Scientist: Our nanobody covers a patch of loops and helices on a DUF4375 domain-containing protein from Micromonosporaceae. Both chains are numbered sequentially.

Target: MYEPDKSRTLEEIEDDYWGEPPTDATRLISTAYALHKQPIGALGVEGLRLLISQQIGLEALVPVALDQIERDPLAEGDFYPGDLLDALMRRVPESHWQAHEDQRARVRTVAESLDPEETFDLLYARATEFLSR

Starting nanobody: DVQLQESGGGSVQAGGSLTLSCTASGLVYKIASMGWYRQAPGKERELIATIVLEIYPYYKDSVQGRFIITRDNTGDNTKSTVTLQMNRLKPEDTAVYYCNTQERSTFRKTWGQGTRVTVSS

How do they meet?

Colleague: The binder's CDR2 rests on target Phe79, Tyr80 and Leu122, its CDR3 on the loop around Phe120, and its framework on Asp121. Every structure here, and every verdict on binding, is computed rather than measured.

Scientist: What happens with L53Y in CDR2, plus R104D and K109Y in CDR3?

Colleague: Predicted binding is far weaker, and no reliable pose emerges. Binder Arg104 and Lys109 originally form salt bridges with target Glu76 and Asp121. Removing both positive charges and adding a negative one plausibly suits this acidic surface poorly.

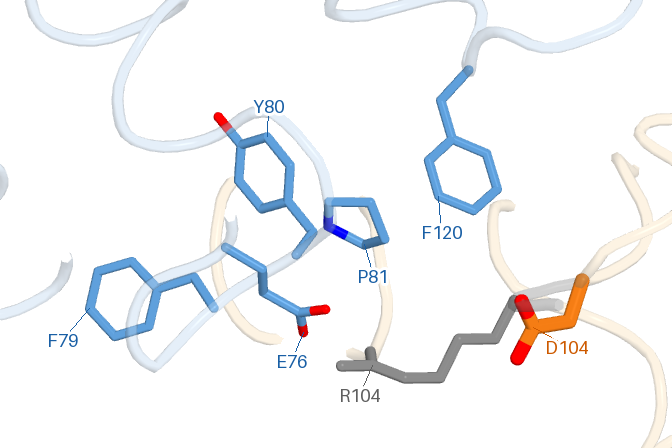
R104D near target Glu76 and Phe79, with the old side chain gray, the new one orange and target residues blue. Here and below, any dashes link polar atoms that lie close in one sampled model; only those that persist from model to model count as bonds in the text.

Scientist: And R108K, in CDR3?

Colleague: It is predicted to be neutral. Neither side chain holds a steady contact, though neighboring binder Phe107 loses touch with target Leu74. The parent sequence stays.

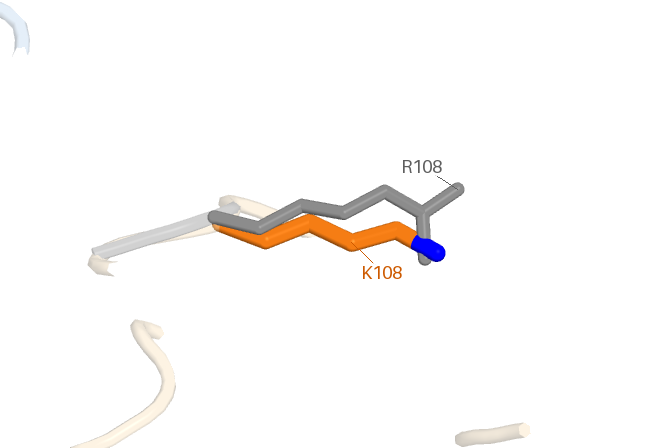
R108K, with no target residue close enough to draw.

Scientist: What about L53P alone?

Colleague: That brings a large predicted gain and becomes the parent sequence. Proline, like leucine, only grazes target Phe79, but its neighbors gain contacts: binder Val52 with Leu122, Glu54 with Phe79, and Ile55 with Tyr80. Proline restricts the backbone, so it may hold CDR2 in a favorable shape.

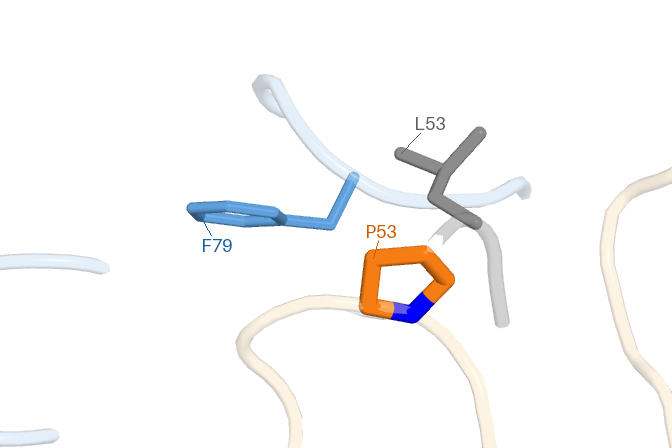
L53P beside target Phe79.

Scientist: How do V52I, Y56S and P57R fare in CDR2?

Colleague: Predicted affinity decreases. Binder positions 52 and 54 lose their packing on target Phe79. Ser56 still hydrogen-bonds to target Arg126 but lacks the tyrosine's contact with Arg90, while Arg57 keeps proline's backbone bond to Arg126. Lost packing may outweigh the new contacts elsewhere.

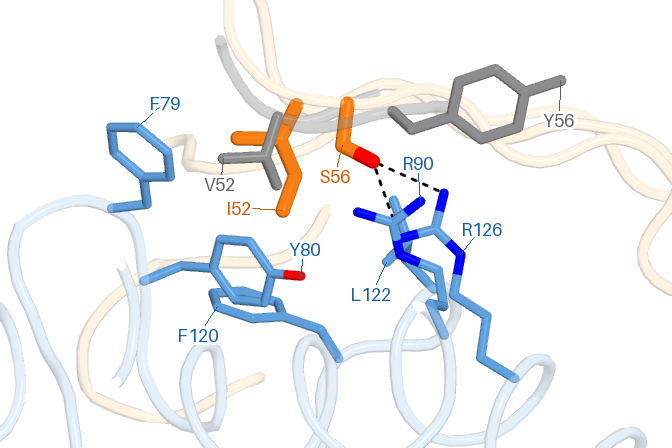
V52I and Y56S near target Phe79, Tyr80, Arg90 and Arg126.

Scientist: Suppose we combine T50S and V52Y with N100F in CDR3.

Colleague: The modelled interface deteriorates. Binder Tyr52 trades target Phe79 for Phe120, Ser50 still meets Leu122, and position 100 remains marginal to Asp121. Several contacts appear elsewhere, so the contacts don't readily explain the loss.

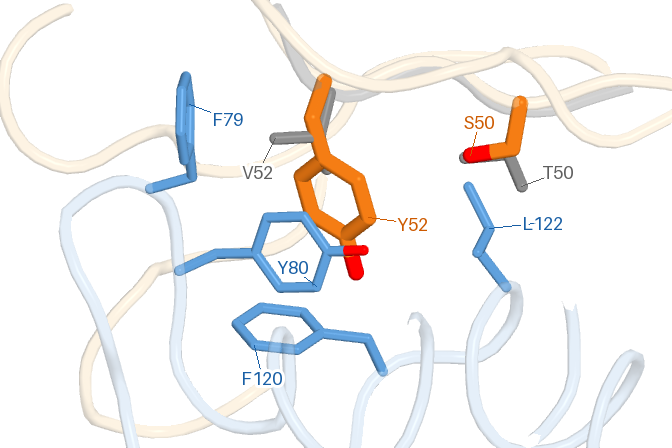
V52Y and T50S near target Tyr80, Phe120 and Leu122.

Scientist: What of A32G and S33A in CDR1, with Y56T and Y58W in CDR2?

Colleague: Predicted binding is stronger, and all four carry forward. Binder Tyr58 packs only on target Ala125, whereas tryptophan spans Leu122, Ala125, Arg126 and Glu129 and hydrogen-bonds to Glu129. Ala33 takes over from position 32 against target Phe120, and Thr56 gives up Arg90. The broad indole ring is an appealing explanation, but its contribution isn't isolated.

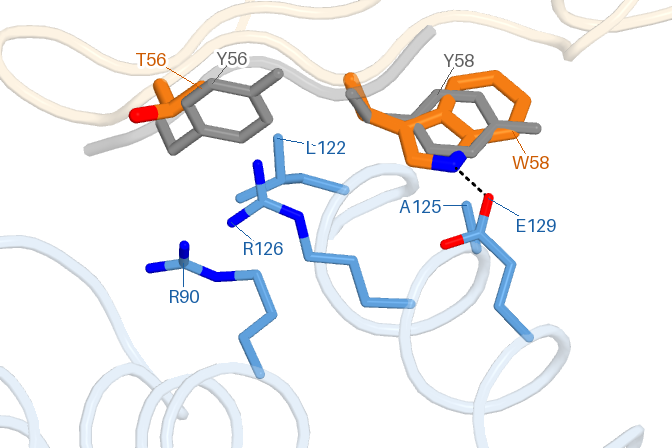
Y58W and Y56T near target Leu122, Ala125, Arg126 and Glu129.

Scientist: And T50Y by itself, in CDR2?

Colleague: A large predicted loss. Tyrosine touches target Asp121 and Leu122 just as threonine does, but binder Tyr37 stops packing on Asp121. The ring probably crowds this spot.

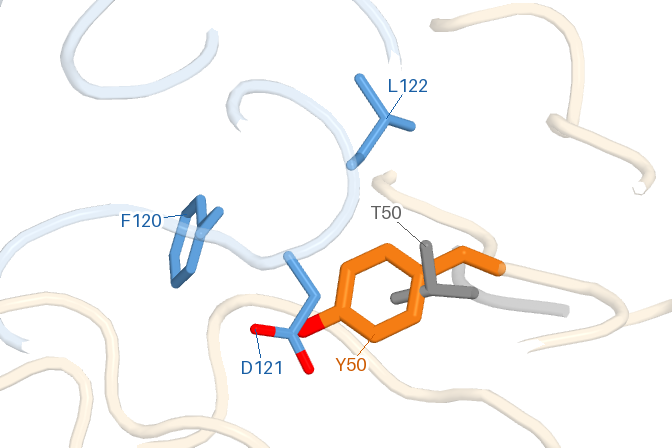
T50Y near target Asp121 and Leu122.

Scientist: Take T50A and V52P, with N100S and F107L in CDR3.

Colleague: This variant is predicted to be strongly deleterious. Binder Phe107 reaches target Leu74, Pro81, Glu118, Thr119 and Phe120, and leucine misses the first two. Ala50 hardly reaches Leu122, Pro52 loses Phe120, and Ser100 drifts clear. Binder Gln102 also loses its bond to the Thr119 backbone, so the damage may be shared.

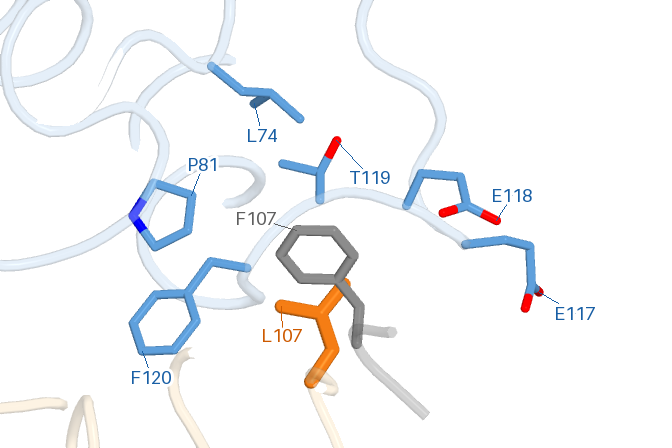
F107L near target Leu74, Pro81 and Phe120.

Scientist: How about E54V and Y59K in CDR2, with R104N?

Colleague: Predicted binding is weaker. Binder Val54 still packs on target Phe79, and position 59 still just brushes Glu129. Asn104, however, loses the salt bridge to Glu76, and the missing positive charge may matter.

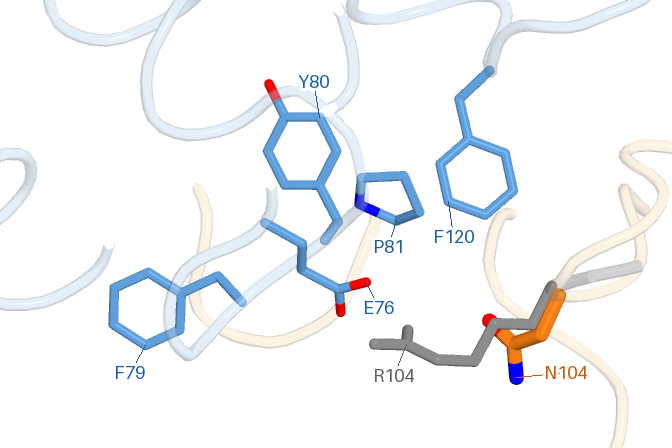
R104N near target Glu76 and Phe120.

Scientist: What do W58S, T106H and F107H do?

Colleague: Predicted affinity falls sharply, with no trustworthy pose to inspect. Binder Thr106 is peripheral, but Trp58 and Phe107 each cover several target residues. Smaller, more polar replacements presumably cannot supply that packing.

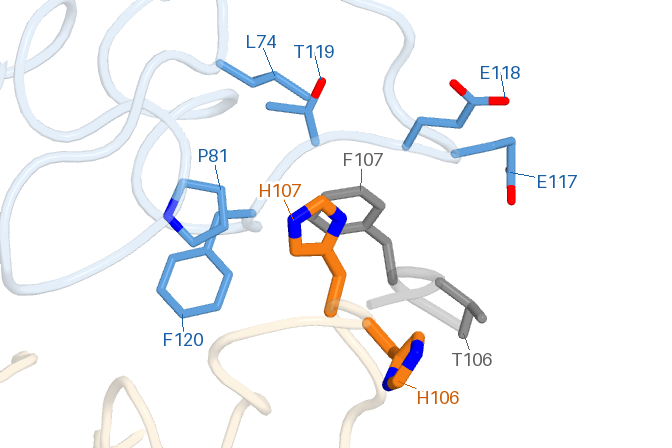
F107H and T106H near target Leu74, Glu118 and Phe120.

Scientist: And T56K, in CDR2?

Colleague: Predicted binding is essentially unchanged, so threonine stays. Both residues bond to target Arg126 through their backbone, which likely explains the tolerance.

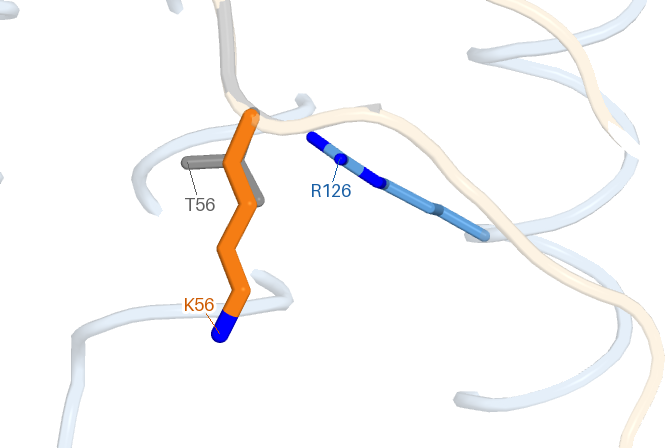
T56K beside target Arg126.

Scientist: What about E54G, I55D and P57T, all in CDR2?

Colleague: The modelled interface improves, making this the parent sequence. Binder Thr57 takes over the backbone bond to target Arg126 from Thr56, which now packs on Tyr80. Yet Gly54 scarcely touches Phe79, and Asp55 abandons isoleucine's contacts with Phe79 and Tyr80. The loop may settle more comfortably, since contacts alone don't explain the gain.

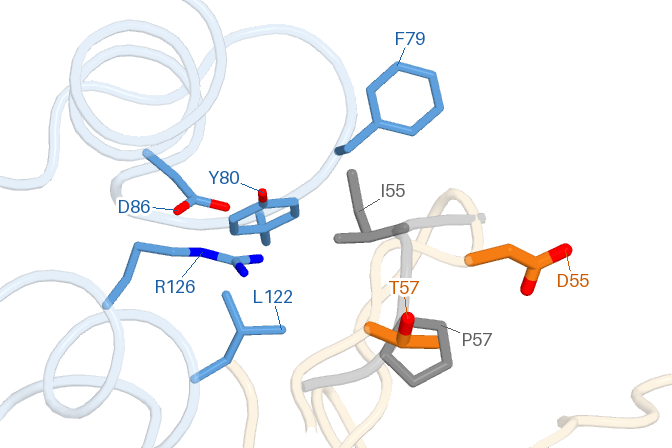
I55D and P57T near target Phe79, Tyr80 and Arg126.

Scientist: Now consider T50V, T106I and F107I.

Colleague: Predicted binding is much weaker. Binder Val50 keeps target Leu122, but neither isoleucine makes a lasting contact. Binder Ala33 and Val52 also lose target Phe120, and Gln102 loses its Thr119 bond. A greasy side chain at 107 seems insufficient without the ring's shape.

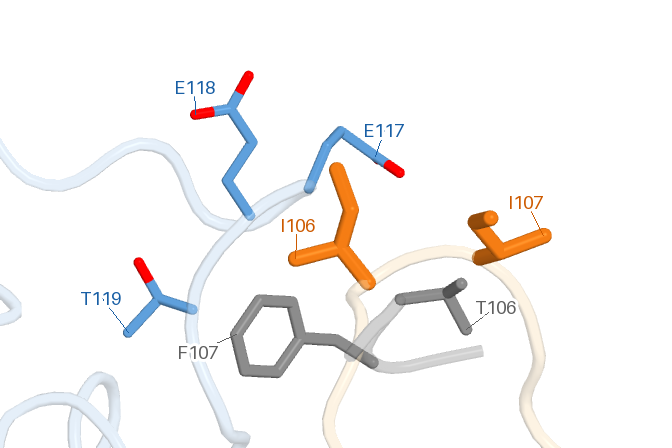
F107I and T106I near target Glu117, Glu118 and Thr119, with the old binder laid onto the new pose.

Scientist: And V52H, G54A, T57P and Y59H, within CDR2?

Colleague: The modelled interface deteriorates badly. Binder His52 loses target Leu122, Pro57 loses the backbone bond to Arg126, Trp58 comes off Arg126, and His59 makes no steady contact. Ala54 and Asp55 engage target Phe79 and Tyr80, apparently without compensating for the looser hold on the helix.

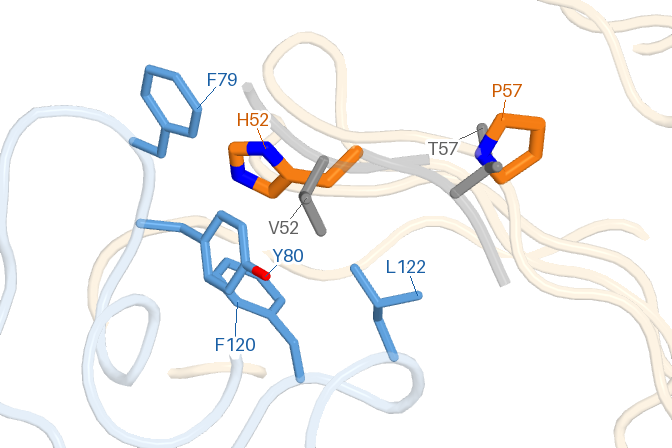
V52H and T57P near target Tyr80, Phe120 and Leu122.

Scientist: How does G32R fare with G54N, F107L and K109Y?

Colleague: The predicted loss is large. Binder Arg32 and Asn54 gain packing on target Phe120 and Phe79, but Leu107 retains only Glu118 and Thr119. Tyr109 replaces the salt bridge to target Asp121 with packing and a hydrogen bond, and binder Gln102 again loses its Thr119 bond. A weakened CDR3 grip is the likely cause.

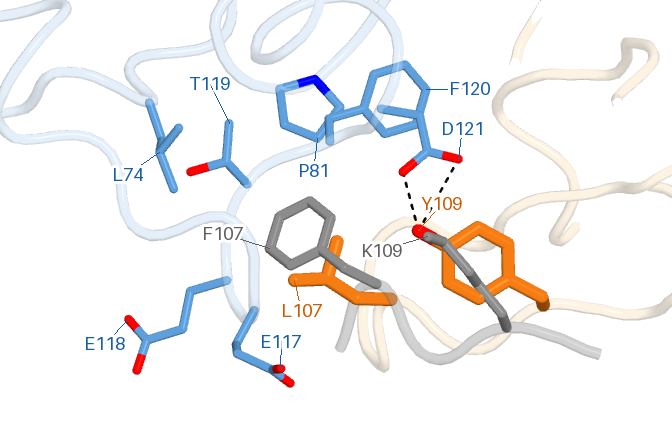
F107L and K109Y near target Leu74, Phe120 and Asp121.

Scientist: What about R104K alone?

Colleague: It is predicted to be neutral, and arginine stays. Lysine loses both the salt bridge to target Glu76 and a bond to the Phe79 backbone, merely skimming Pro81 and Phe120. Those bonds therefore look dispensable, although positive charge may still help.

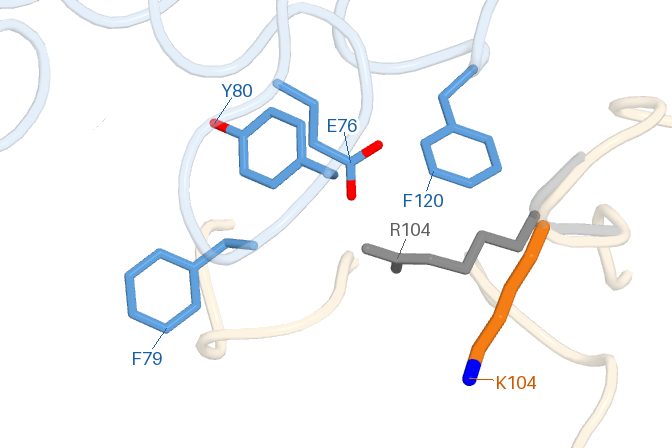
R104K near target Glu76, Phe79 and Phe120.

Scientist: And A33S and P53A, with E103L and F107L in CDR3?

Colleague: Predicted affinity decreases steeply. Binder Leu107 again misses target Leu74 and Pro81, and Ala53 loosens the packing proline now makes on Phe79. Positions 33 and 103 keep their relation to target Phe120, but binder Val52 loses it. Losing the ring and the proline could both contribute.

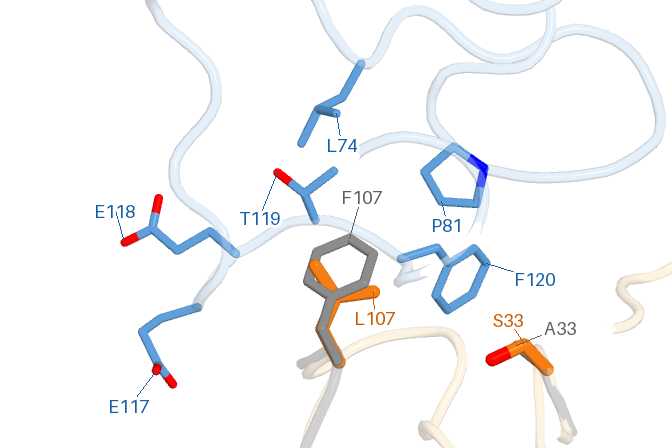
F107L and A33S near target Leu74, Pro81 and Phe120.

Scientist: Which design comes out best overall?

Colleague: The one carrying A32G, S33A, L53P, E54G, I55D, Y56T, P57T and Y58W. Its predicted binding is far stronger than the start's, and its interface is modelled confidently.

Final nanobody: DVQLQESGGGSVQAGGSLTLSCTASGLVYKIGAMGWYRQAPGKERELIATIVPGDTTWYKDSVQGRFIITRDNTGDNTKSTVTLQMNRLKPEDTAVYYCNTQERSTFRKTWGQGTRVTVSS

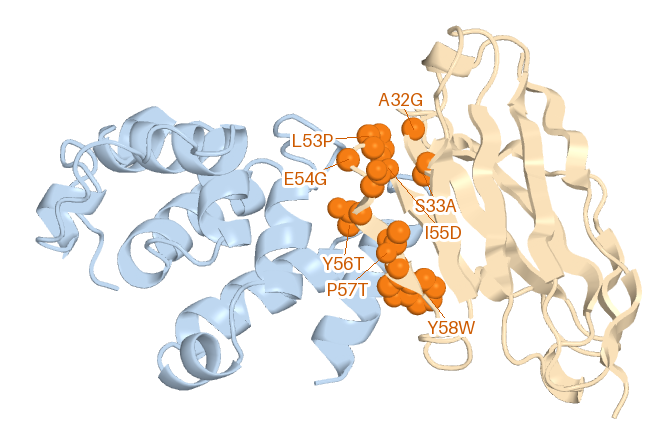
The final complex, target pale blue and binder pale orange, with side chains that differ from the start as orange spheres.

Scientist: So what does this target want from a binder?

Colleague: The predictions favor aromatic rings at two binder positions: Phe107 against target Leu74, Pro81 and Phe120, and Trp58 along the helix from Leu122 to Glu129. Between them, they favor compact Ala33, Thr50 and Val52 around target Phe120 and Leu122, with Pro53 shaping CDR2 beside Phe79.

For polar contacts, the favored design places binder Tyr37 and Lys109 at target Asp121, Gln102 on the backbone of Thr119 and Asp121, and Thr57's backbone at Arg126. Position 104 accepts arginine or lysine, and 56 and 108 tolerate lysine.

The predictions argue against bulk at 50, removing positive charge at 104 or 109, and replacing Phe107. Only the first warning rests on a single mutation, but every variant that changes Phe107 shows a large predicted loss.